# Reshaping an antibody interface with a JAB domain

The target was a JAB domain-containing protein from Paenibacillus: MSLSLSYPNNEARTSITKAAYSMLLDYCGSILPNEACGVLAREKERHSIDIILPIRNIHPHPSDSFYFDPEEWTAACFSMEKNRQQLVGFFHSHPNTAAIPSNRDGEGFHFHSGFQYWIISLTDPSAPVVQPYRHQDGVFMPAQLVFA

The starting binder was an antibody Fv: VH: DVQLQESGPSLVKPSQTLSLTCSVTGDTKNIFYWSWIRKFPGNRLEYMGYVPDFAPPIYNPSLKSRISITRDTSKNQYYLDLNSVTTEDTATYYCANALGEYWGQGTLVTVSA VL: DIVLTQSPATLSVTPGNSVSLSCRASQSVGEYLHWYQQKSHESPRLLIKYADDLQSGIPSRFRGRGRGTRFRLSINSVETEDFGMYFCQQVYKSPFTFGGGTKLEIK

The predicted pose of the binder on its target:
Amino acid sequence: MSLSLSYPNNEARTSITKAAYSMLLDYCGSILPNEACGVLAREKERHSIDIILPIRNIHPHPSDSFYFDPEEWTAACFSMEKNRQQLVGFFHSHPNTAAIPSNRDGEGFHFHSGFQYWIISLTDPSAPVVQPYRHQDGVFMPAQLVFA
Amino acid sequence: DVQLQESGPSLVKPSQTLSLTCSVTGDTKNIFYWSWIRKFPGNRLEYMGYVPDFAPPIYNPSLKSRISITRDTSKNQYYLDLNSVTTEDTATYYCANALGEYWGQGTLVTVSA
Amino acid sequence: DIVLTQSPATLSVTPGNSVSLSCRASQSVGEYLHWYQQKSHESPRLLIKYADDLQSGIPSRFRGRGRGTRFRLSINSVETEDFGMYFCQQVYKSPFTFGGGTKLEIK
């Protein structure tokens, strides 16, 4: 299934530190052959994603789907609130497919506009492909990744 | 400026299912958890359970065989079903977000023959 | 379940005096403890998050302290609007249980 990737107009930018980016890729690789998932956050006074919060994937078919562990998700949310960290978005990995959203990726997100959705393709684990998206009206719109 | 409001029956017979709706309005962008809490006569509060976004619900073990919490994102509503009620389930029922910042006004449900 | 024990059950105070309410957890909850006020015919109102984080709009006469298993809510110079029920809640481990409450009443 293809979701409409809107026309290439990458006005939206998203920034991540090199340390957080490395941690993200290391974590996603360590979960193969299953999908990794979790949260992207930043310190309140910062502009770049600098915090990766992994959340255990409890989906019954974890090689091609993900579902957050509710206790780890709850702990992540309370930790961000207590530590004054801002939620920027969510990530998950595709072990065997391109960094393109599935239909299921869009179904839960209408409720929470303004967050980013990052997909990490590990079809070649030595050369991961990382694509940030934002979600608008059932459409995932690519964003430009910038390193800080 | 988030508002929650409970709706549903005020009287339920024993052995029936108690079904309540929480209607949510306002900016819910940063709210990921929707809880049900009840207050018994005598001012005892019980956390019944919650449903996080992107994850399955978590229930108080004391209720796990009887409780279901679900949501309909298209309507900005979430629901409580409590099966096989007894008079001991008579309480004021609240919906709230998990951080406790927003509470509904509460709805008294009496279980009586 | 983590049990929260609040004491005293009832606390009588003359307005202008100060009070301290206790909440004790059956196991450590770190700093993951909230305090609520509930007046008659109202929903609970969040006063303090995470043991000591006073919420916006709550008067500064309210203060929270504690960690681990022992927590206190202090009210300096109690005002007539402060009378009502006070509950603690742990948010460390589901189910996020409440204490039995302390009734603050006029002496």

The site comprised a helical stretch from Pro70 to Lys82 and a neighbouring aromatic patch that included Phe68, Phe90, Phe109, His112 and Phe115. Target residues carry no prefix, while H: and L: mark the binder's heavy and light chains, each numbered sequentially. All structures and effects on binding came from computational prediction, not laboratory measurement. Each trial was compared with the best design so far, called the reference.

## The heavy-chain loops and the aromatic patch

Trial 1 changed H:lysine 29 to serine, H:alanine 98 to valine and H:leucine 99 to lysine. The H:Lys29 backbone had hydrogen-bonded to His112, H:Ala98 had grazed Phe78, and H:Leu99 had rested against Phe78 and Glu81. The prediction was that these mutations strengthened binding, and they entered the reference. H:Ser29 kept the backbone bond, H:Val98 packed against Phe78, and H:Lys99 formed a salt bridge with Glu81. Better packing and charge pairing may both have contributed.

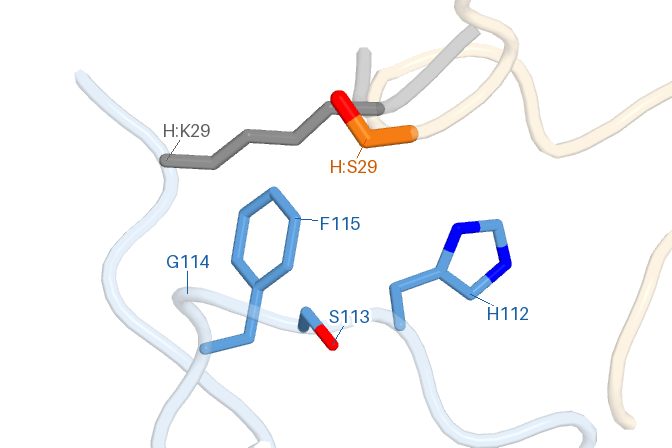
H:lysine 29 to serine near His112, Ser113 and Phe115, with the old side chain gray, the new one orange and target residues blue. Here and below, any dashes link polar atoms that lie close in one sampled model; a bond that most other predictions lack is treated as absent in the text.

Trial 2 changed H:asparagine 30, at the fringe of Phe115, to arginine. With this mutation introduced, predicted binding held steady, and the reference stayed. Arginine lay against Phe115, but L:Tyr50 lost a hydrogen bond to the Phe78 backbone.

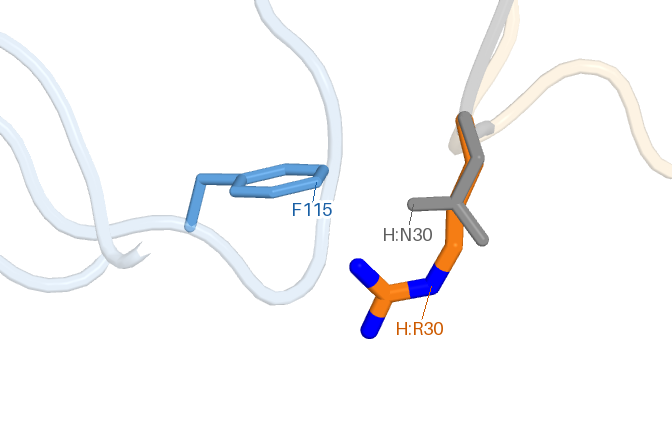
H:asparagine 30 to arginine beside Phe115.

Trial 3 changed the same H:asparagine 30 to serine. The predicted effect was neither stronger nor weaker binding. Serine also only brushed Phe115, suggesting that this position mattered little.

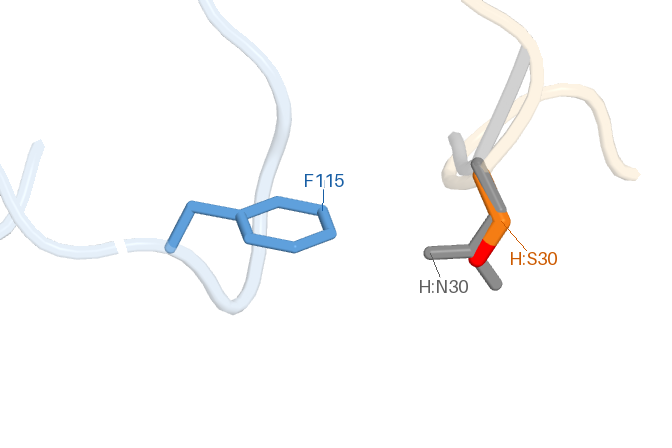
H:asparagine 30 to serine beside Phe115.

Trial 4 changed H:phenylalanine 32 to leucine, H:aspartate 53 to tyrosine and H:isoleucine 58 to glutamate. H:Phe32 had nestled among Trp73, Leu87, Phe90, His112 and Phe115, H:Asp53 had hydrogen-bonded to His112, and H:Ile58 had touched Pro70 and Glu71. The combination was expected to disfavor complex formation and was dropped. H:Tyr53 found new hydrogen bonds, but H:Leu32 reached only Trp73 and Phe115, and H:Glu58 sat near the similarly charged Glu71. Lost packing and repulsion may have outweighed any gain.

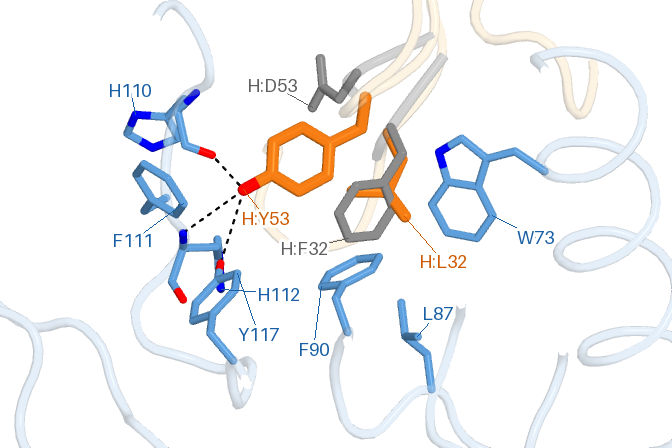
H:aspartate 53 to tyrosine and H:phenylalanine 32 to leucine among Trp73, Phe90, His110 and His112.

Trial 5 changed H:phenylalanine 54 to tyrosine. The old ring had contacted Phe68, Trp73, Phe90 and Phe109. This mutation rendered the binder more potent in the prediction and was carried forward. Tyrosine preserved those contacts, touched His110, and hydrogen-bonded to Tyr117 and the His110 backbone. Its hydroxyl apparently satisfied polar groups at the edge of a hydrophobic pocket.

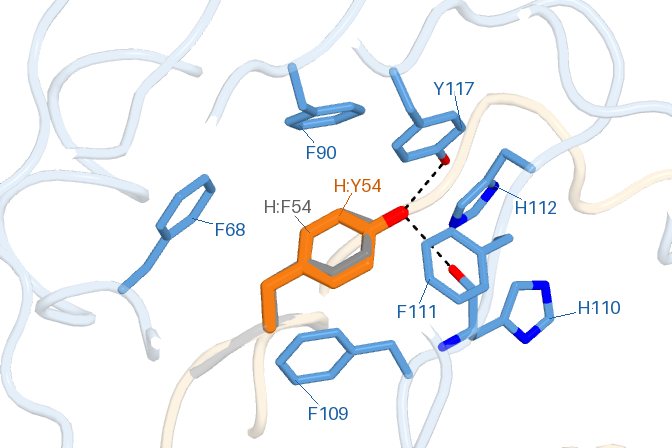
H:phenylalanine 54 to tyrosine among Phe68, Phe109, His110 and Tyr117.

## Contacts around His112 and Glu81

Trial 6 changed H:serine 29 to leucine, H:aspartate 53 to serine and H:lysine 99 to arginine. The first two had bonded to His112, and the third had paired with Glu81. This variant was predicted to bind far less tightly than the reference. Arginine maintained the salt bridge, but both His112 bonds vanished, along with some H:Phe32 packing and the H:Tyr54 bond to Tyr117. The damage seemed to centre on His112.

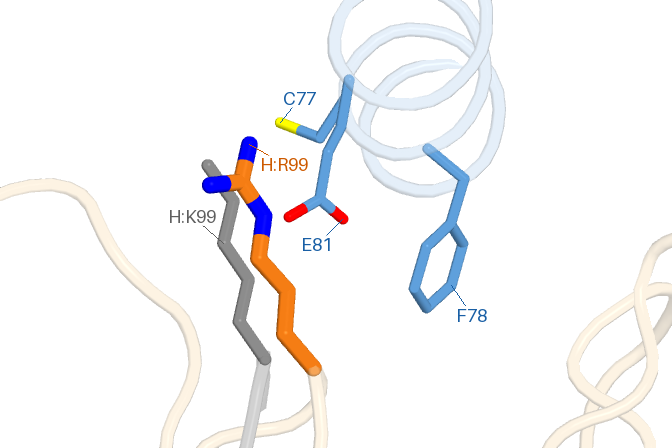
H:lysine 99 to arginine near Cys77, Phe78 and Glu81.

Trial 7 changed H:threonine 28, which had skimmed His112, to isoleucine, and H:valine 98, which had leaned on Phe78, to threonine. The prediction was that the pair weakened binding. H:Ile28 stayed peripheral, while H:Thr98 and L:Tyr50 lost packing against Phe78. Threonine resembles valine in shape, but its hydroxyl probably suited that nonpolar ring less well.

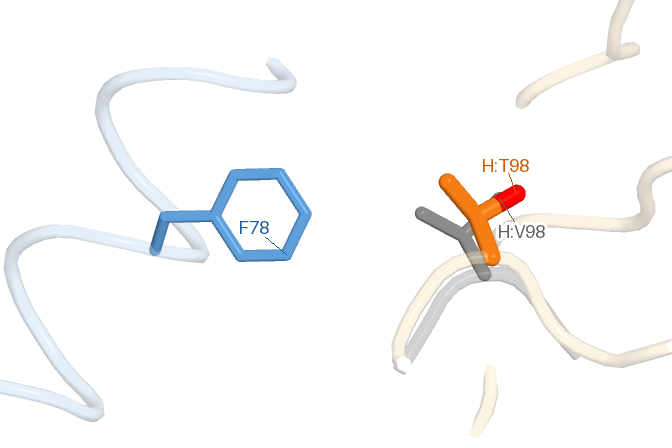
H:valine 98 to threonine beside Phe78.

Trial 8 changed H:threonine 28 to leucine, H:glutamate 101 to arginine and L:tyrosine 32 to aspartate. H:Thr28 had bordered His112, H:Glu101 had sat near Glu81, and L:Tyr32 had covered Phe78 and Lys82. With these introduced, modelled binding loosened. H:Leu28 gained a backbone bond to His112 and L:Asp32 paired with Lys82, but H:Arg101 found no lasting partner. The salt bridges of H:Lys99 and L:Glu31 disappeared, as did some Phe78 packing, plausibly costing more than was gained.

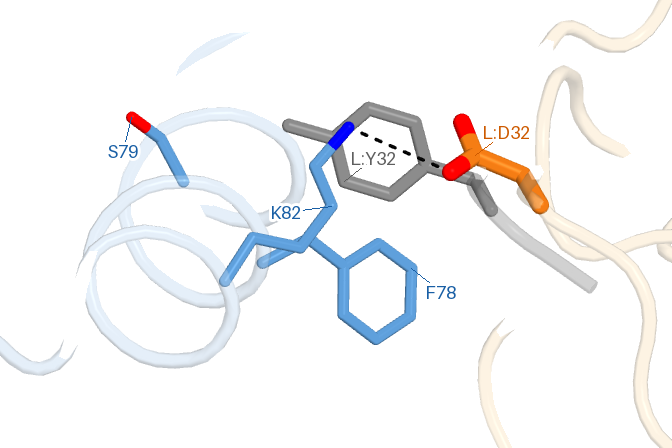
L:tyrosine 32 to aspartate near Phe78, Ser79 and Lys82.

Trial 9 changed only H:aspartate 53, the hydrogen-bond partner of His112, to valine. The predicted effect was much weaker binding. Valine touched His112 without bonding to it, and neighbouring H:Tyr54 lost its hold on His110. The aspartate therefore seemed both to engage the target and to position its own loop.

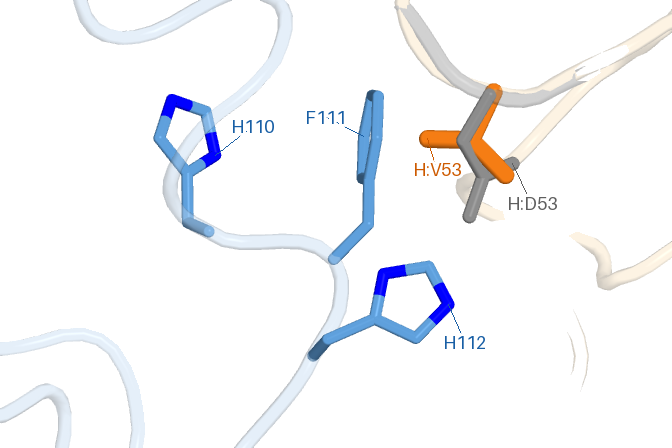
H:aspartate 53 to valine near His110, Phe111 and His112.

Trial 10 changed H:tyrosine 50 to tryptophan and H:tyrosine 54 back to phenylalanine. The former had hydrogen-bonded to Thr74, the latter to His110 and Tyr117. Together the mutations were predicted to disfavor complex formation. Tryptophan retained the Thr74 contacts, but H:Phe54 lacked both hydroxyl bonds and H:Pro52 came off Pro70. This agreed with the value of the hydroxyl inferred in trial 5.

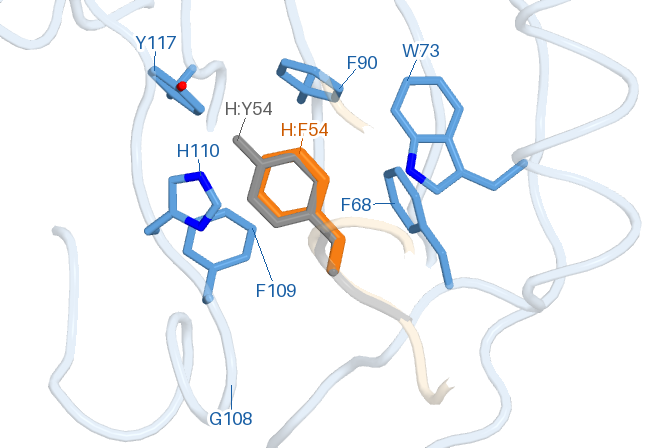
H:tyrosine 54 to phenylalanine among Phe68, Trp73, His110 and Tyr117.

Trial 11 changed H:serine 29, bonded to His112, to alanine, and L:glutamate 31, paired with Lys82, to isoleucine. These rendered the modelled binder neither more nor less potent and were not kept. Alanine preserved the backbone bond. The Lys82 salt bridge and L:Tyr32 packing were lost, suggesting that both were dispensable here.

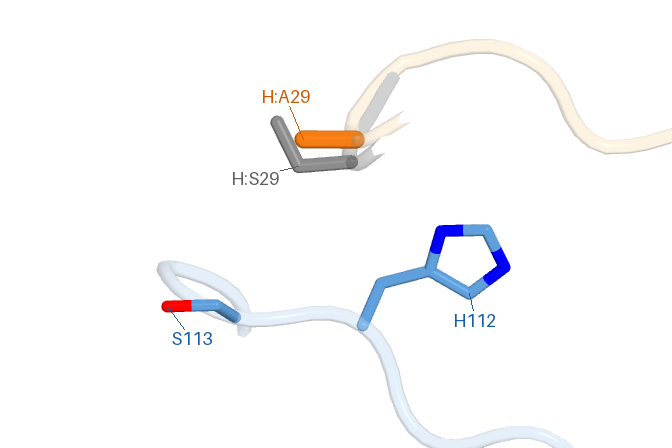
H:serine 29 to alanine near His112 and Ser113.

Trial 12 changed H:phenylalanine 32 to glutamate, H:tyrosine 54 to arginine and H:lysine 99 to proline. Both rings had occupied the aromatic patch, and the lysine had paired with Glu81. This variant was computed to bind far less tightly than the reference. H:Glu32 made no stable contact, H:Arg54 touched only Phe109 and His110, and proline could not form the salt bridge. Charged side chains were probably poor substitutes on so hydrophobic a surface.

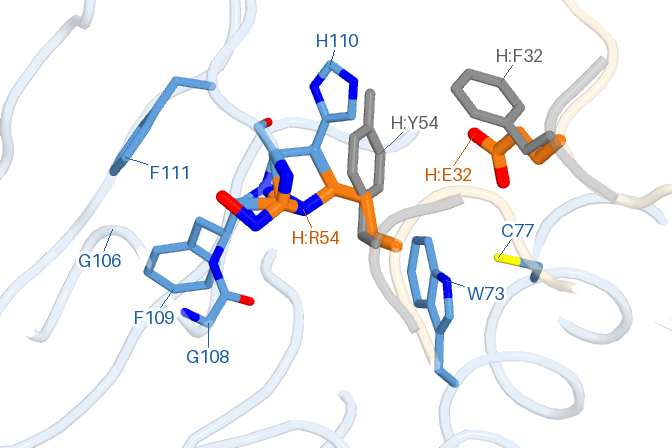
H:tyrosine 54 to arginine and H:phenylalanine 32 to glutamate near Trp73, Phe109 and His110, with the old binder laid onto the new pose.

## The helical face and its surroundings

Trial 13 changed H:serine 29, bonded to His112, to aspartate, and L:tyrosine 32, lying against Phe78 and Lys82, to methionine. The prediction was that binding remained about the same, so the reference stood. Both replacements preserved those contacts, and an added bond from H:Asp29 to Ser113 brought no evident benefit.

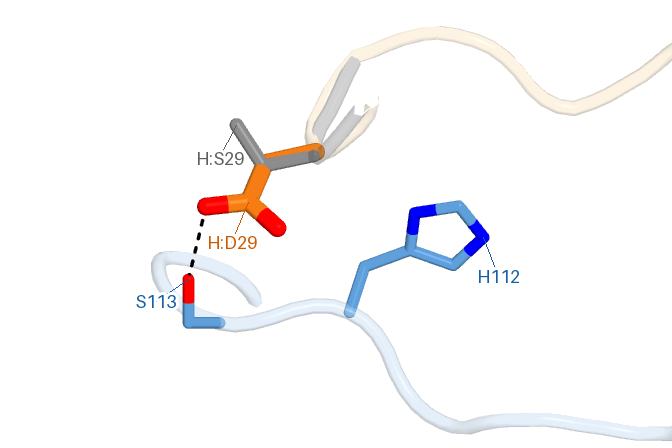
H:serine 29 to aspartate near His112 and Ser113.

Trial 14 changed H:tyrosine 33 to isoleucine and L:valine 91 to alanine. H:Tyr33 had touched Trp73, Thr74 and Cys77 and bonded to the Trp73 backbone, while L:Val91 had met Phe78. With both introduced, predicted binding tightened, giving a new reference. H:Ile33 still touched Thr74 and Cys77, L:Ala91 still met Phe78, and H:Lys99 now reached Cys77. The Trp73 bond was lost, as was that from H:Tyr50 to Thr74. Smaller side chains may have eased the fit, but the contacts did not clearly explain the gain.

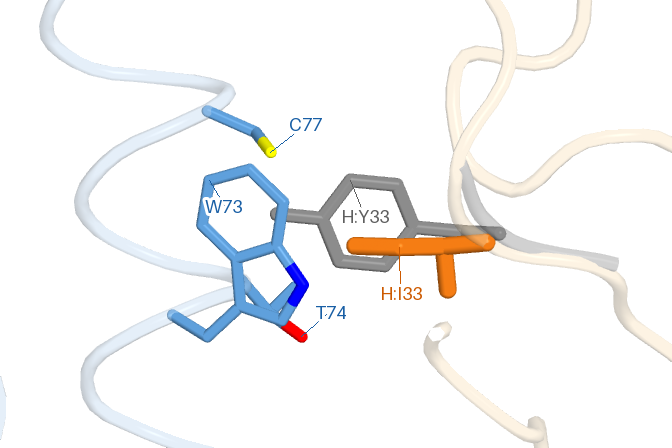
H:tyrosine 33 to isoleucine near Trp73, Thr74 and Cys77.

Trial 15 changed H:valine 98, against Phe78, to isoleucine, and L:serine 94, just within reach of Glu71, to alanine. The computed effect was neither stronger nor weaker binding, and neither mutation was kept. H:Ile98 additionally reached Thr74 and H:Tyr50 regained its bond, perhaps offset by H:Lys99 leaving Cys77. L:Ala94 made no lasting contact.

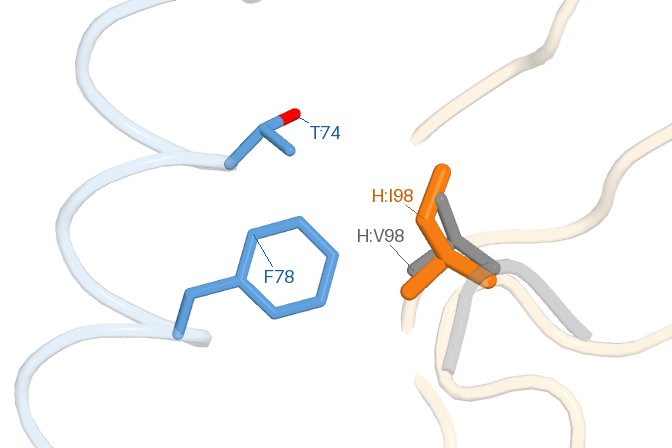
H:valine 98 to isoleucine near Thr74 and Phe78.

Trial 16 changed H:tyrosine 54, in the aromatic pocket, to leucine, and L:tyrosine 50, spanning Phe78, Glu81 and Lys82, to aspartate. The pair was expected to disfavor complex formation. Leucine gave up Trp73, His110 and Tyr117, while L:Asp50 disengaged, possibly repelled by Glu81. Either mutation could have been responsible.

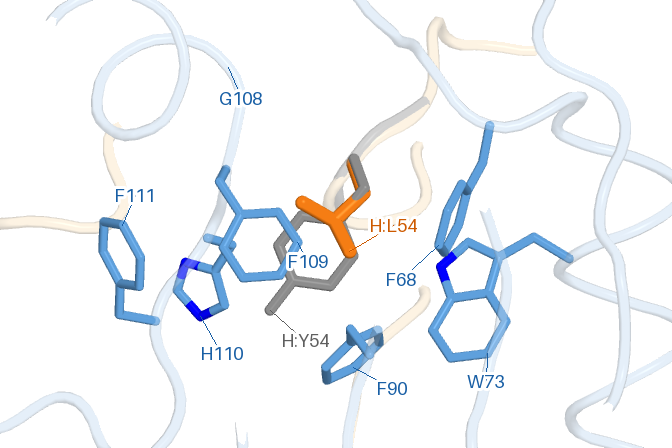
H:tyrosine 54 to leucine among Phe68, Trp73, Phe90 and Phe109.

Trial 17 changed H:tyrosine 50, resting on Thr74, to aspartate, and L:glutamate 31, paired with Lys82, to lysine. This variant was predicted to bind about as tightly as the reference, which was retained. H:Asp50 lost contact, and L:Lys31 touched Lys82 without a salt bridge, so neither original interaction appeared essential.

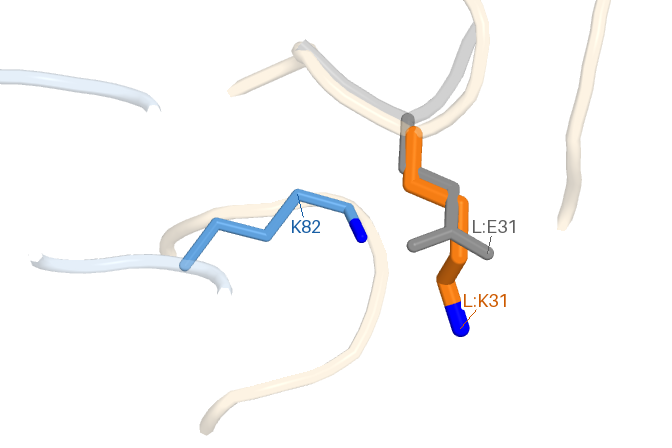
L:glutamate 31 to lysine beside Lys82.

## The interface as a whole

The best design came from trial 14 and was predicted to bind far better than the start, with a confidently modelled interface. It carried H:Ser29, H:Ile33, H:Tyr54, H:Val98, H:Lys99 and L:Ala91.

Its sequence was: VH: DVQLQESGPSLVKPSQTLSLTCSVTGDTSNIFIWSWIRKFPGNRLEYMGYVPDYAPPIYNPSLKSRISITRDTSKNQYYLDLNSVTTEDTATYYCANVKGEYWGQGTLVTVSA VL: DIVLTQSPATLSVTPGNSVSLSCRASQSVGEYLHWYQQKSHESPRLLIKYADDLQSGIPSRFRGRGRGTRFRLSINSVETEDFGMYFCQQAYKSPFTFGGGTKLEIK

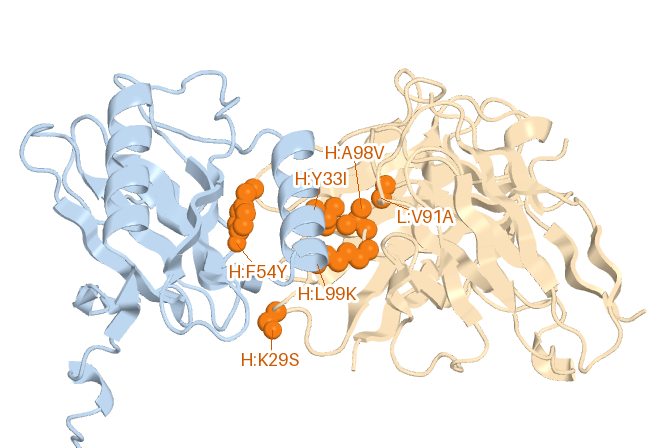
The whole final complex, with the target pale blue, the binder pale orange and side chains that differ from the start as orange spheres.

At the aromatic patch, the predictions favored phenylalanine at H:32, aspartate at H:53 to bond with His112, and tyrosine at H:54 to combine ring packing with hydrogen bonds. Along the helix, they favored valine or isoleucine at H:98 against Phe78, a positive charge at H:99 opposite Glu81, tyrosine at L:50, and smaller nonpolar residues at H:33 and L:91. Only the preferences at H:53 and H:54 were isolated by single mutations.

Positions H:30, H:50 and L:31 were tolerant, and H:29 accepted serine, alanine or aspartate, all of which preserved its backbone bond. The predictions argued against replacing the central rings with charged or smaller side chains, disturbing the His112 hydrogen bonds, or trading nonpolar packing on Phe78 for polar groups.